The surface covered by the binder spanned several strands of a KOW domain-containing protein from Bradyrhizobium, together with the loops and short helical segments beside them. The binder was a nanobody (VHH), and both chains were numbered sequentially rather than by an antibody scheme. All structures and binding outcomes were computed, not measured.

Target sequence: MSGSTQTNPRFPPGSRIQVKPTAGPRLAGKTGRVVGVGYYPKSLRVVLDGSKAPITLHADYVVVIDE

Starting nanobody: EVQLVESGGGLVQPGGSLRLSCAASGFSISDHYFIHWVRRAPGKGEELVARIFPRFGYTYYADSVKGRFTISADISKNTAYLQMNSLRVEDTAVYYCARSEPYDIEFGSISLVDHWGQGTLVTVSS

Computed backbone of the complex, before any changes:
Amino acid sequence: MSGSTQTNPRFPPGSRIQVKPTAGPRLAGKTGRVVGVGYYPKSLRVVLDGSKAPITLHADYVVVIDE
Amino acid sequence: EVQLVESGGGLVQPGGSLRLSCAASGFSISDHYFIHWVRRAPGKGEELVARIFPRFGYTYYADSVKGRFTISADISKNTAYLQMNSLRVEDTAVYYCARSEPYDIEFGSISLVDHWGQGTLVTVSS
Repeated sequence: MSGSTQTNPRFPPGSRIQVKPTAGPRLAGKTGRVVGVGYYPKSLRVVLDGSKAPITLHADYVVVIDE
Repeated sequence: EVQLVESGGGLVQPGGSLRLSCAASGFSISDHYFIHWVRRAPGKGEELVARIFPRFGYTYYADSVKGRFTISADISKNTAYLQMNSLRVEDTAVYYCARSEPYDIEFGSISLVDHWGQGTLVTVSS
């Protein structure tokens, strides 16, 4: 019934982010932009630079960066 | 030297319960990994039964087992478990523990599995 979606105010849509090393060697250091929230609590939908498709990362795997 | 060792399989009557264990070594299950339970019945392909992302506790269950099976992890023992209740004859299969490194934490494909256990046989028969 509820239409409410869990949000993370530290990572609003449009936030510029970088992936932390704890997300593994395939993702570490990549940069991208938040486009929304994921299905799981505290998850974010992000589009990494160089990719056109969004993926879901846990907010603990990213930091906000300038630009 | 990544290893996954399953145990706990056996013969059980319909309606019974079993608990499978998957002891991991060579890596921490709390790192950026899914742990899967996958089963293969005679004459059938692989079926994803359940999946856990132990770091954050996210779980997934196939519709065929939802409400009857529970996947869990004990990070301090580096071990994942599958509690199987209300077992049915159609649950008879070899059950494998498997690991994959997710790119997307909402999508766990067994095509991304990089390590499999040896499997443990579960037989449900009256």

In the starting model, the nanobody's CDR1 lay against target Ala23 and Tyr61, and CDR2 met target Tyr40, Pro41, His58 and Tyr61. CDR3 ran along the target strand from Ile55 to His58 and reached the neighbouring loops. Each round made one swap in the reference, meaning the best nanobody up to that point.

Round 1 tested p.Tyr58Ala in CDR2, where the tyrosine rested against target Tyr40 and His58 and hydrogen-bonded to His58 and the Pro41 backbone. The predicted consequence for complex formation was a large loss. No reliable pose emerged, probably because alanine offered neither a ring nor a hydroxyl.

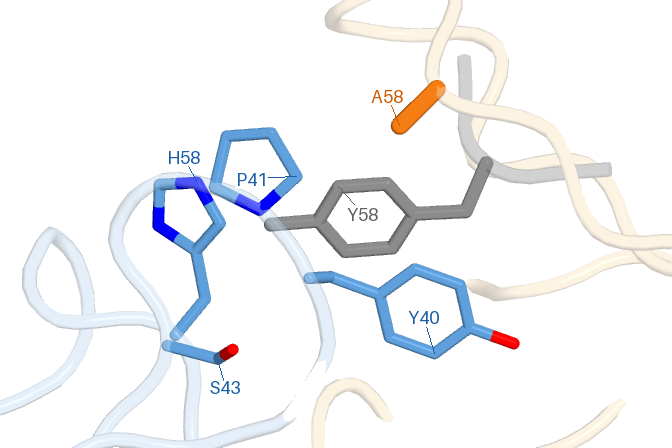
The p.Tyr58Ala swap, with the old side chain in gray, the new one in orange, and target Tyr40, Pro41, Ser43 and His58 in blue. Only one of the repeated predictions is pictured each time, with dashes for its possible hydrogen bonds; the discussion ignores those that don't recur across predictions.

Round 2, p.Arg51Leu, replaced a CDR2 arginine that only grazed target Tyr40. Afterward, the binder was predicted to hold the target more loosely than the reference did. It could not be placed with confidence. So marginal a contact hardly explained this, and the arginine may instead have supported the nanobody's own loops.

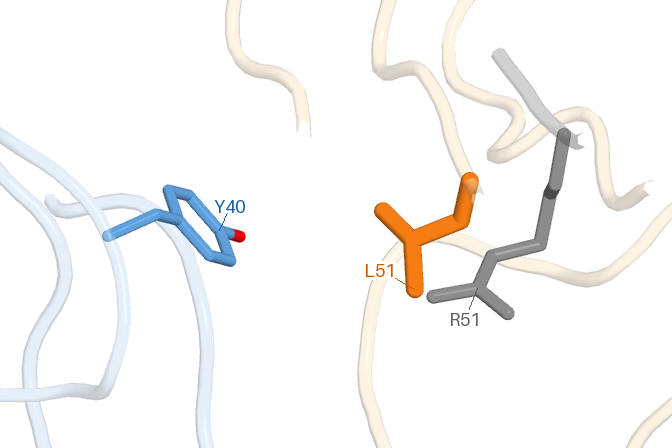
The p.Arg51Leu swap beside target Tyr40.

Round 3 made p.Leu112Asp in CDR3, where the leucine had no stable contact with the target. In the model, this mutant looked like an improvement. The aspartate formed a salt bridge with target Arg26, suggesting that a complementary charge had put an idle position to use. This variant became the reference.

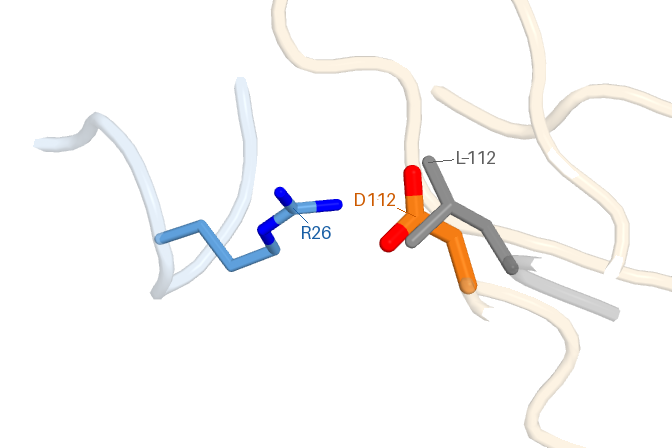
The p.Leu112Asp swap beside target Arg26.

Round 4, p.Tyr58Thr, returned to the binder tyrosine that met target Tyr40, Pro41 and His58. The computed effect on complex formation was a heavy loss, with no dependable pose. Threonine retained a hydroxyl but was presumably too short to reach the same partners or replace the ring.

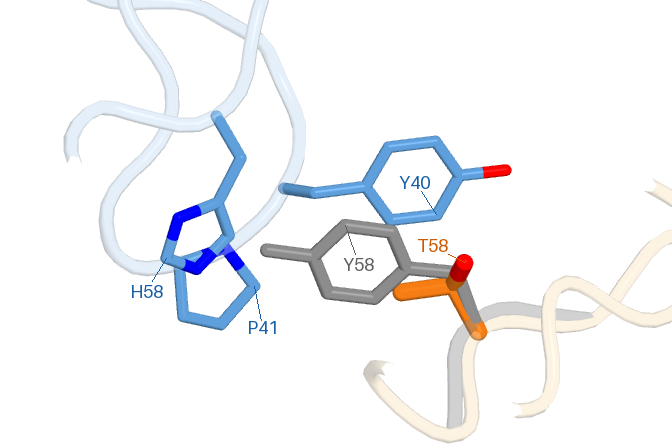
The p.Tyr58Thr variant laid onto the reference pose, with target Tyr40, Pro41 and His58.

Round 5 tested p.Glu101Tyr in CDR3, where the glutamate lay against target Arg26 and hydrogen-bonded to it through its own backbone. The binder was expected to hold on about as tightly as the reference, which was retained. The tyrosine settled on target Ala23, Gly24 and Pro25. Binder Tyr103 gained a hydrogen bond to the target Arg26 backbone, while binder Asp104 lost its salt bridge to target Arg45, so gains and losses may have cancelled.

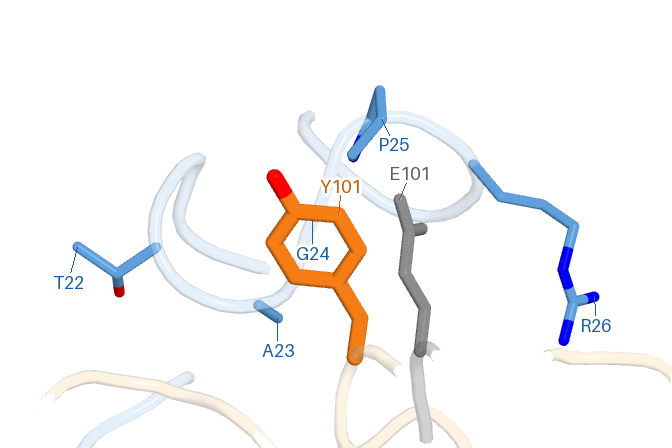
The p.Glu101Tyr swap with target residues Thr22 through Arg26.

Round 6, p.Ile105Leu, altered a CDR3 residue that touched target Tyr40, Thr56 and Leu57 and shared a backbone hydrogen bond with Thr56. The modelled mutant looked like a step forward. Leucine preserved that bond and the contacts with target Thr56 and Leu57, but exchanged Tyr40 for His58. Branching farther from the backbone may have suited the strand better, even though binder Tyr58 lost its hydrogen bond to target His58. The swap was carried forward.

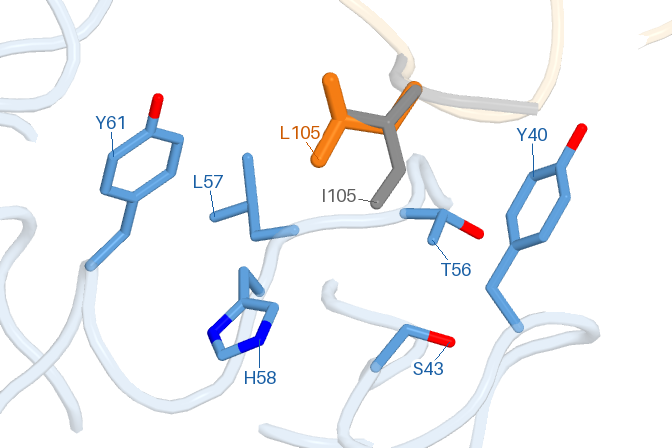
The p.Ile105Leu swap with target Tyr40, Thr56, Leu57 and His58.

Round 7 made p.Glu106Asp in CDR3. The glutamate had lain against target Tyr39, Tyr40 and Thr56, hydrogen-bonding to Thr56 and the Tyr39 backbone. For complex formation, the prediction was a large loss. Aspartate kept target Thr56 and gained a salt bridge with Arg45 but left both tyrosines, suggesting that reach mattered more than charge alone.

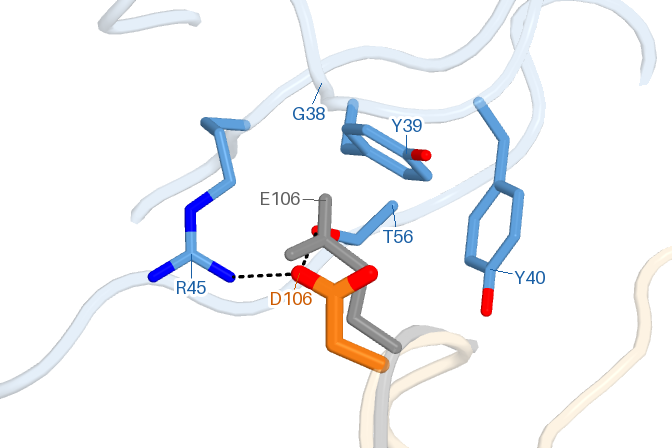
The p.Glu106Asp swap with target Tyr39, Tyr40, Arg45 and Thr56.

Round 8, p.Glu101Gly, changed the binder residue whose backbone bonded to target Arg26. The predicted hold became far looser than that of the reference. Glycine made no lasting contact, binder His32 left target Ala23, and binder Tyr103 left target Ile55. Since tyrosine had been tolerated here, added loop flexibility was a likelier cause than the missing charge.

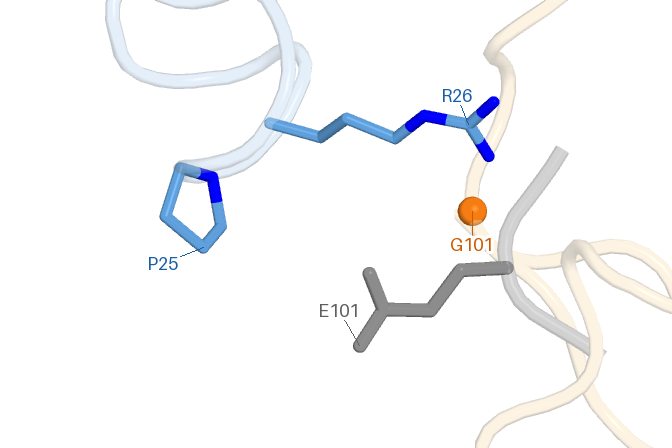
The p.Glu101Gly swap beside target Pro25 and Arg26.

Round 9 tested p.Gly108Val at a CDR3 position with no persistent target contact. The mutant looked like an improvement in the prediction and became the reference. Valine did not engage the target either. Elsewhere, binder Tyr103 gained target Leu48, and binder His32 gained target Pro25 while losing Tyr61 and its hydrogen bond to Ala23. Direct contacts did not explain the gain, although valine may have stiffened the loop in a useful shape.

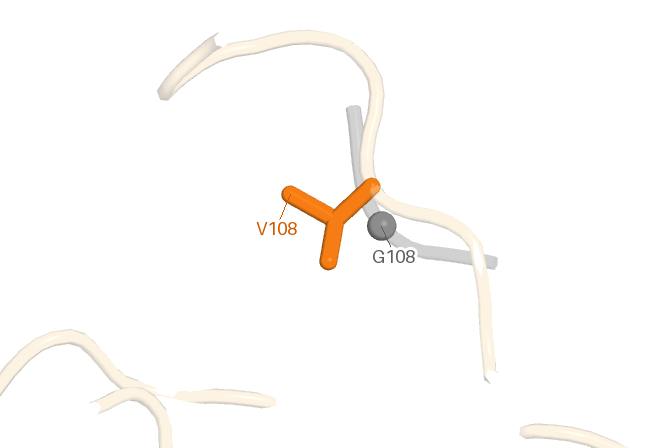
The p.Gly108Val swap, with no target residue close enough to be drawn.

Round 10, p.Phe56Asp, replaced a CDR2 ring that sat against target His58 and Tyr61. The modelled consequence for complex formation was a severe loss, and no convincing pose was found. A small charged group was probably a poor partner for those rings, and nearby target Asp60 may have repelled it.

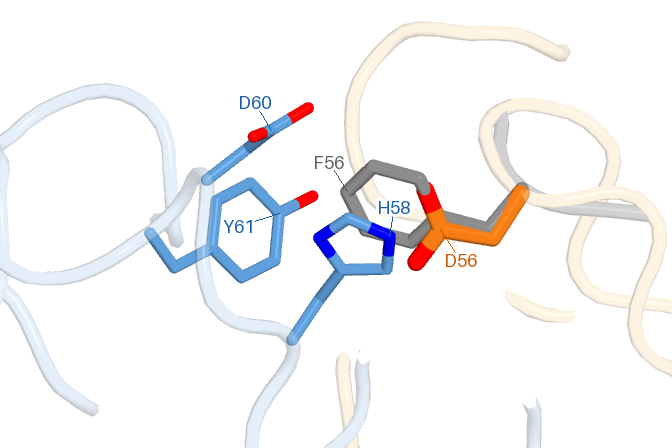
The p.Phe56Asp variant laid onto the reference pose, with target His58, Asp60 and Tyr61.

Round 11 made p.Tyr103Ile in CDR3, where the tyrosine nestled among target Arg26, Leu27, Leu48 and Ile55. The binder was predicted to grip much more loosely than the reference. Isoleucine no longer reached target Leu48, and binder Phe53 came away from target Tyr61. A shorter, branched side chain apparently filled this largely hydrophobic patch less well than a ring.

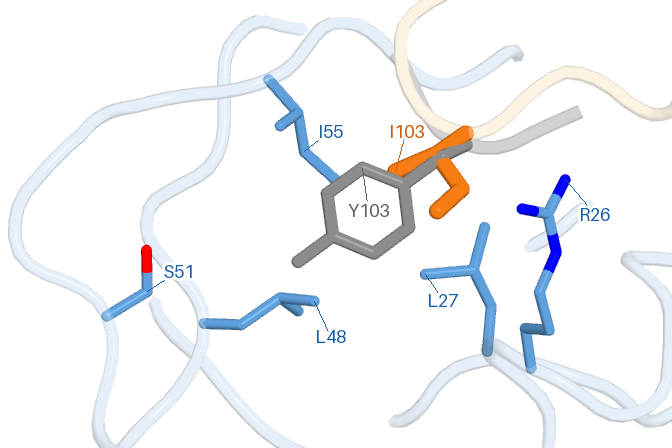
The p.Tyr103Ile swap with target Arg26, Leu27, Leu48 and Ile55.

Round 12 tested p.Asp104Met. This CDR3 aspartate formed a salt bridge with target Arg45, touched Ile55 and hydrogen-bonded to the Thr56 backbone. As modelled, the mutant looked like a long step backward. It had no trustworthy pose, plausibly because methionine could not reproduce the carboxylate's polar interactions.

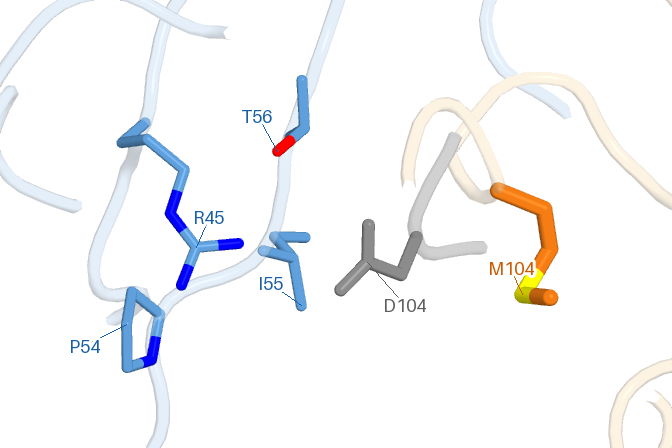
The p.Asp104Met swap with target Arg45, Pro54, Ile55 and Thr56.

Round 13, p.Phe56Arg, revisited the binder ring lying on target His58 and Tyr61. The computed result was a large loss in complex formation. Arginine kept target His58 and formed a salt bridge with Asp60, but neither it nor binder Phe53 touched target Tyr61. The charge pair seemingly could not make up for the aromatic packing.

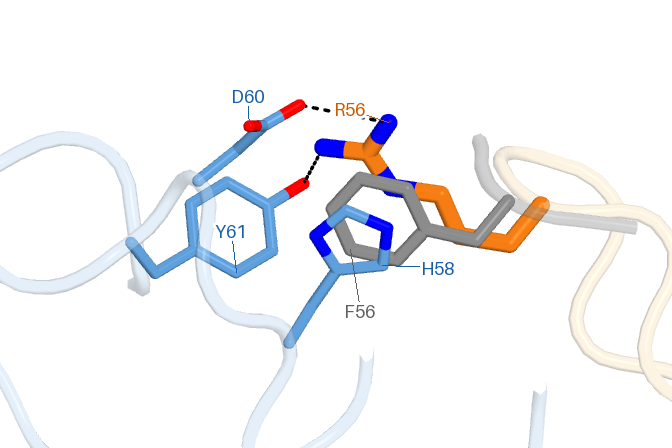
The p.Phe56Arg swap with target His58, Asp60 and Tyr61.

Round 14 made p.Tyr103His at the binder tyrosine contacting target Arg26, Leu27, Leu48 and Ile55. The expected hold was far weaker than that of the reference. Of those partners, histidine retained only Ile55, and binder Asp112 lost its salt bridge to target Arg26. The smaller, more polar ring was probably ill suited to the leucines.

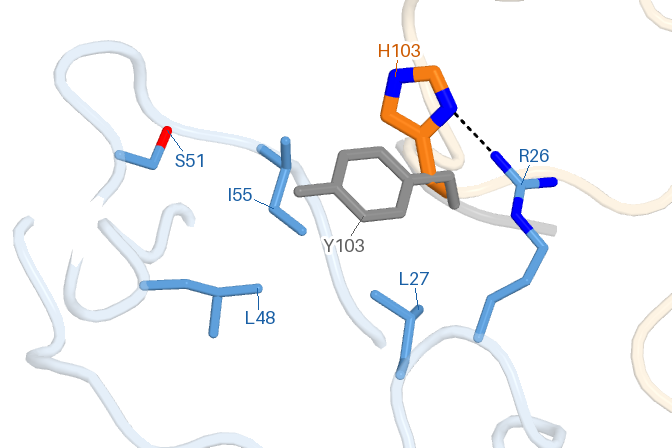
The p.Tyr103His swap with target Arg26, Leu27, Leu48 and Ile55.

Round 15, p.His32Val, changed a CDR1 residue that by then lay along target Ala23, Gly24 and Pro25. In the model, the mutant looked like a step backward. Valine merely brushed target Thr22, Ala23 and Tyr61, and binder Phe53 lost target Tyr61. The smaller side chain likely covered this edge of the site less fully.

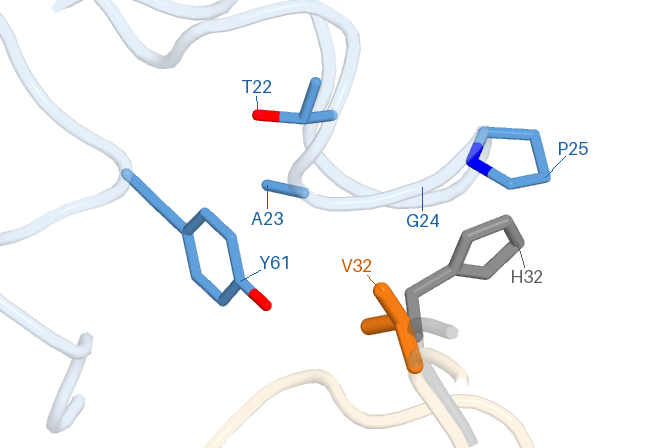
The p.His32Val swap with target Thr22 through Pro25 and Tyr61.

Round 16 repeated p.Glu106Asp, now in a binder carrying Val108, with the glutamate still engaging target Tyr39, Tyr40 and Thr56. The predicted effect on complex formation was again a large loss. This time aspartate kept the hydrogen bonds to target Tyr39 and Thr56, but not the contact with Tyr40. That contact was lost in both attempts, which again pointed to side-chain length.

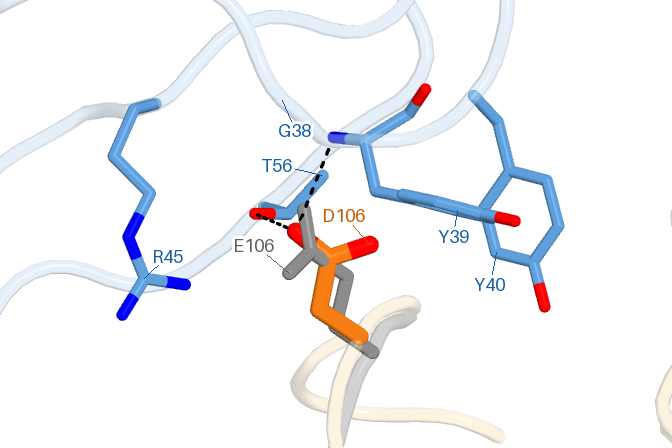
The p.Glu106Asp swap with target Gly38, Tyr39, Tyr40, Arg45 and Thr56.

Round 17 tested p.Tyr103Phe at the binder ring set among target Arg26, Leu27, Leu48 and Ile55. The binder was computed to hold on more loosely than the reference. Phenylalanine touched the same residues, so the contacts did not explain the decline. The milder loss than with isoleucine or histidine suggested that the six-membered ring did much of the work and the hydroxyl added something further.

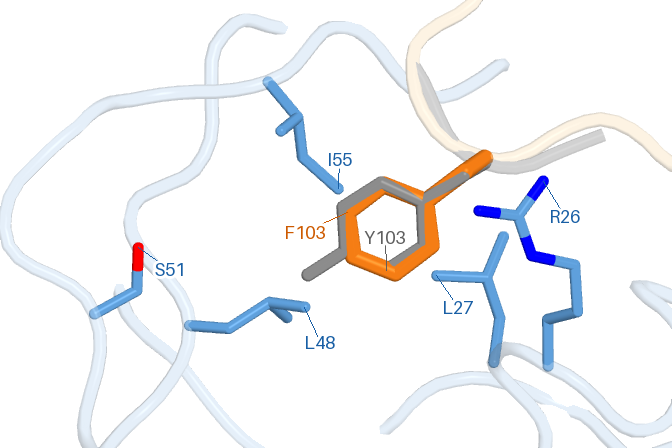
The p.Tyr103Phe swap with target Arg26, Leu27, Leu48 and Ile55.

Round 18, p.Asp112Asn, replaced the binder aspartate paired with target Arg26. The modelled mutant looked like a major setback. Asparagine scarcely met the arginine, and binder Tyr103 lost target Leu48. Because asparagine is similar in size but neutral, the result pointed to negative charge as the useful property here.

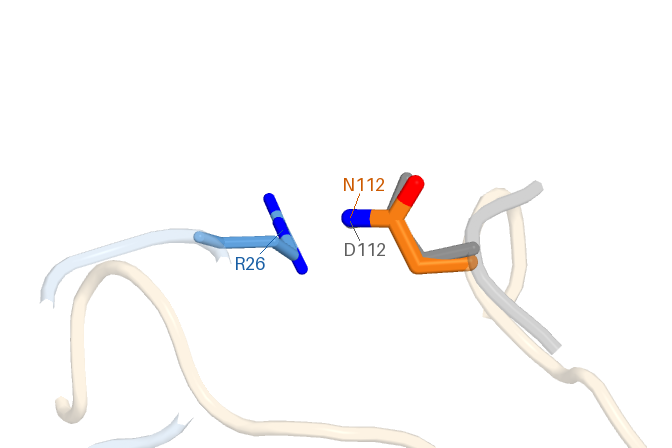
The p.Asp112Asn swap beside target Arg26.

Round 19 made p.Phe56Trp at the CDR2 phenylalanine resting on target His58 and Tyr61. The predicted consequence for complex formation was a loss. Tryptophan kept both partners, touched target Asp60 and hydrogen-bonded to Tyr61, but binder Phe53 lost its contact with that tyrosine. The bulkier ring may have displaced its neighbour, though it cost less than aspartate or arginine had.

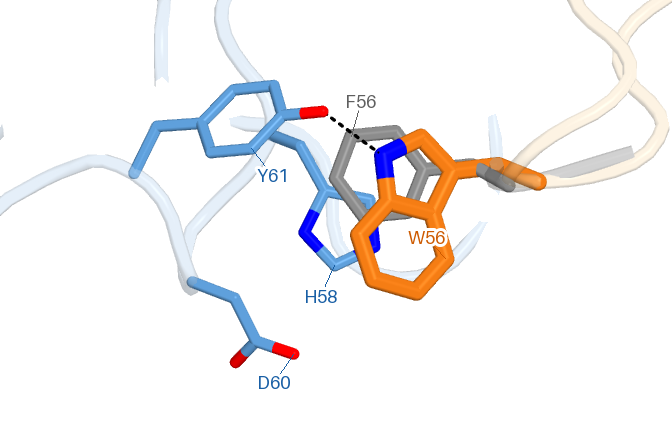
The p.Phe56Trp swap with target His58, Asp60 and Tyr61.

The best design overall was the reference set in round 9, which combined p.Ile105Leu, p.Gly108Val and p.Leu112Asp. It ranked far above the starting nanobody in the predictions, and its interface was modelled with confidence.

Final nanobody: EVQLVESGGGLVQPGGSLRLSCAASGFSISDHYFIHWVRRAPGKGEELVARIFPRFGYTYYADSVKGRFTISADISKNTAYLQMNSLRVEDTAVYYCARSEPYDLEFVSISDVDHWGQGTLVTVSS

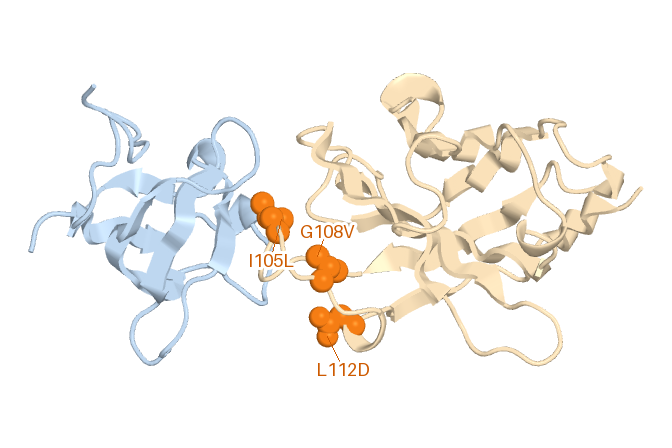
The whole final complex, with the target in pale blue, the binder in pale orange and the side chains that differ from the start as orange spheres.

Taken together, the predictions favored a CDR3 that paired with the target strand at Thr56 and carried precisely placed acids. Binder Asp104 faced target Arg45, binder Asp112 faced target Arg26, and binder Glu106 had the length to span target Tyr39, Tyr40 and Thr56. Around them, the binder did best with tyrosine at 103 for the hydrophobic patch, leucine at 105 along the strand, and valine rather than glycine at 108. In the other loops, the favored binder had His32 against target Ala23 to Pro25, and the aromatic Phe53, Phe56 and Tyr58 over target Tyr40, His58 and Tyr61.

The predictions disfavored removing the charge at binder positions 104 or 112, shortening 106, placing glycine at 101, and giving up the rings at 32, 56, 58 or 103. Leucine at binder position 51 also cost predicted binding despite the arginine's marginal contact, as did even the related rings tryptophan at 56 and phenylalanine at 103. A new salt bridge was favored at a previously idle position, but not where it came at the expense of packing against the target's tyrosines.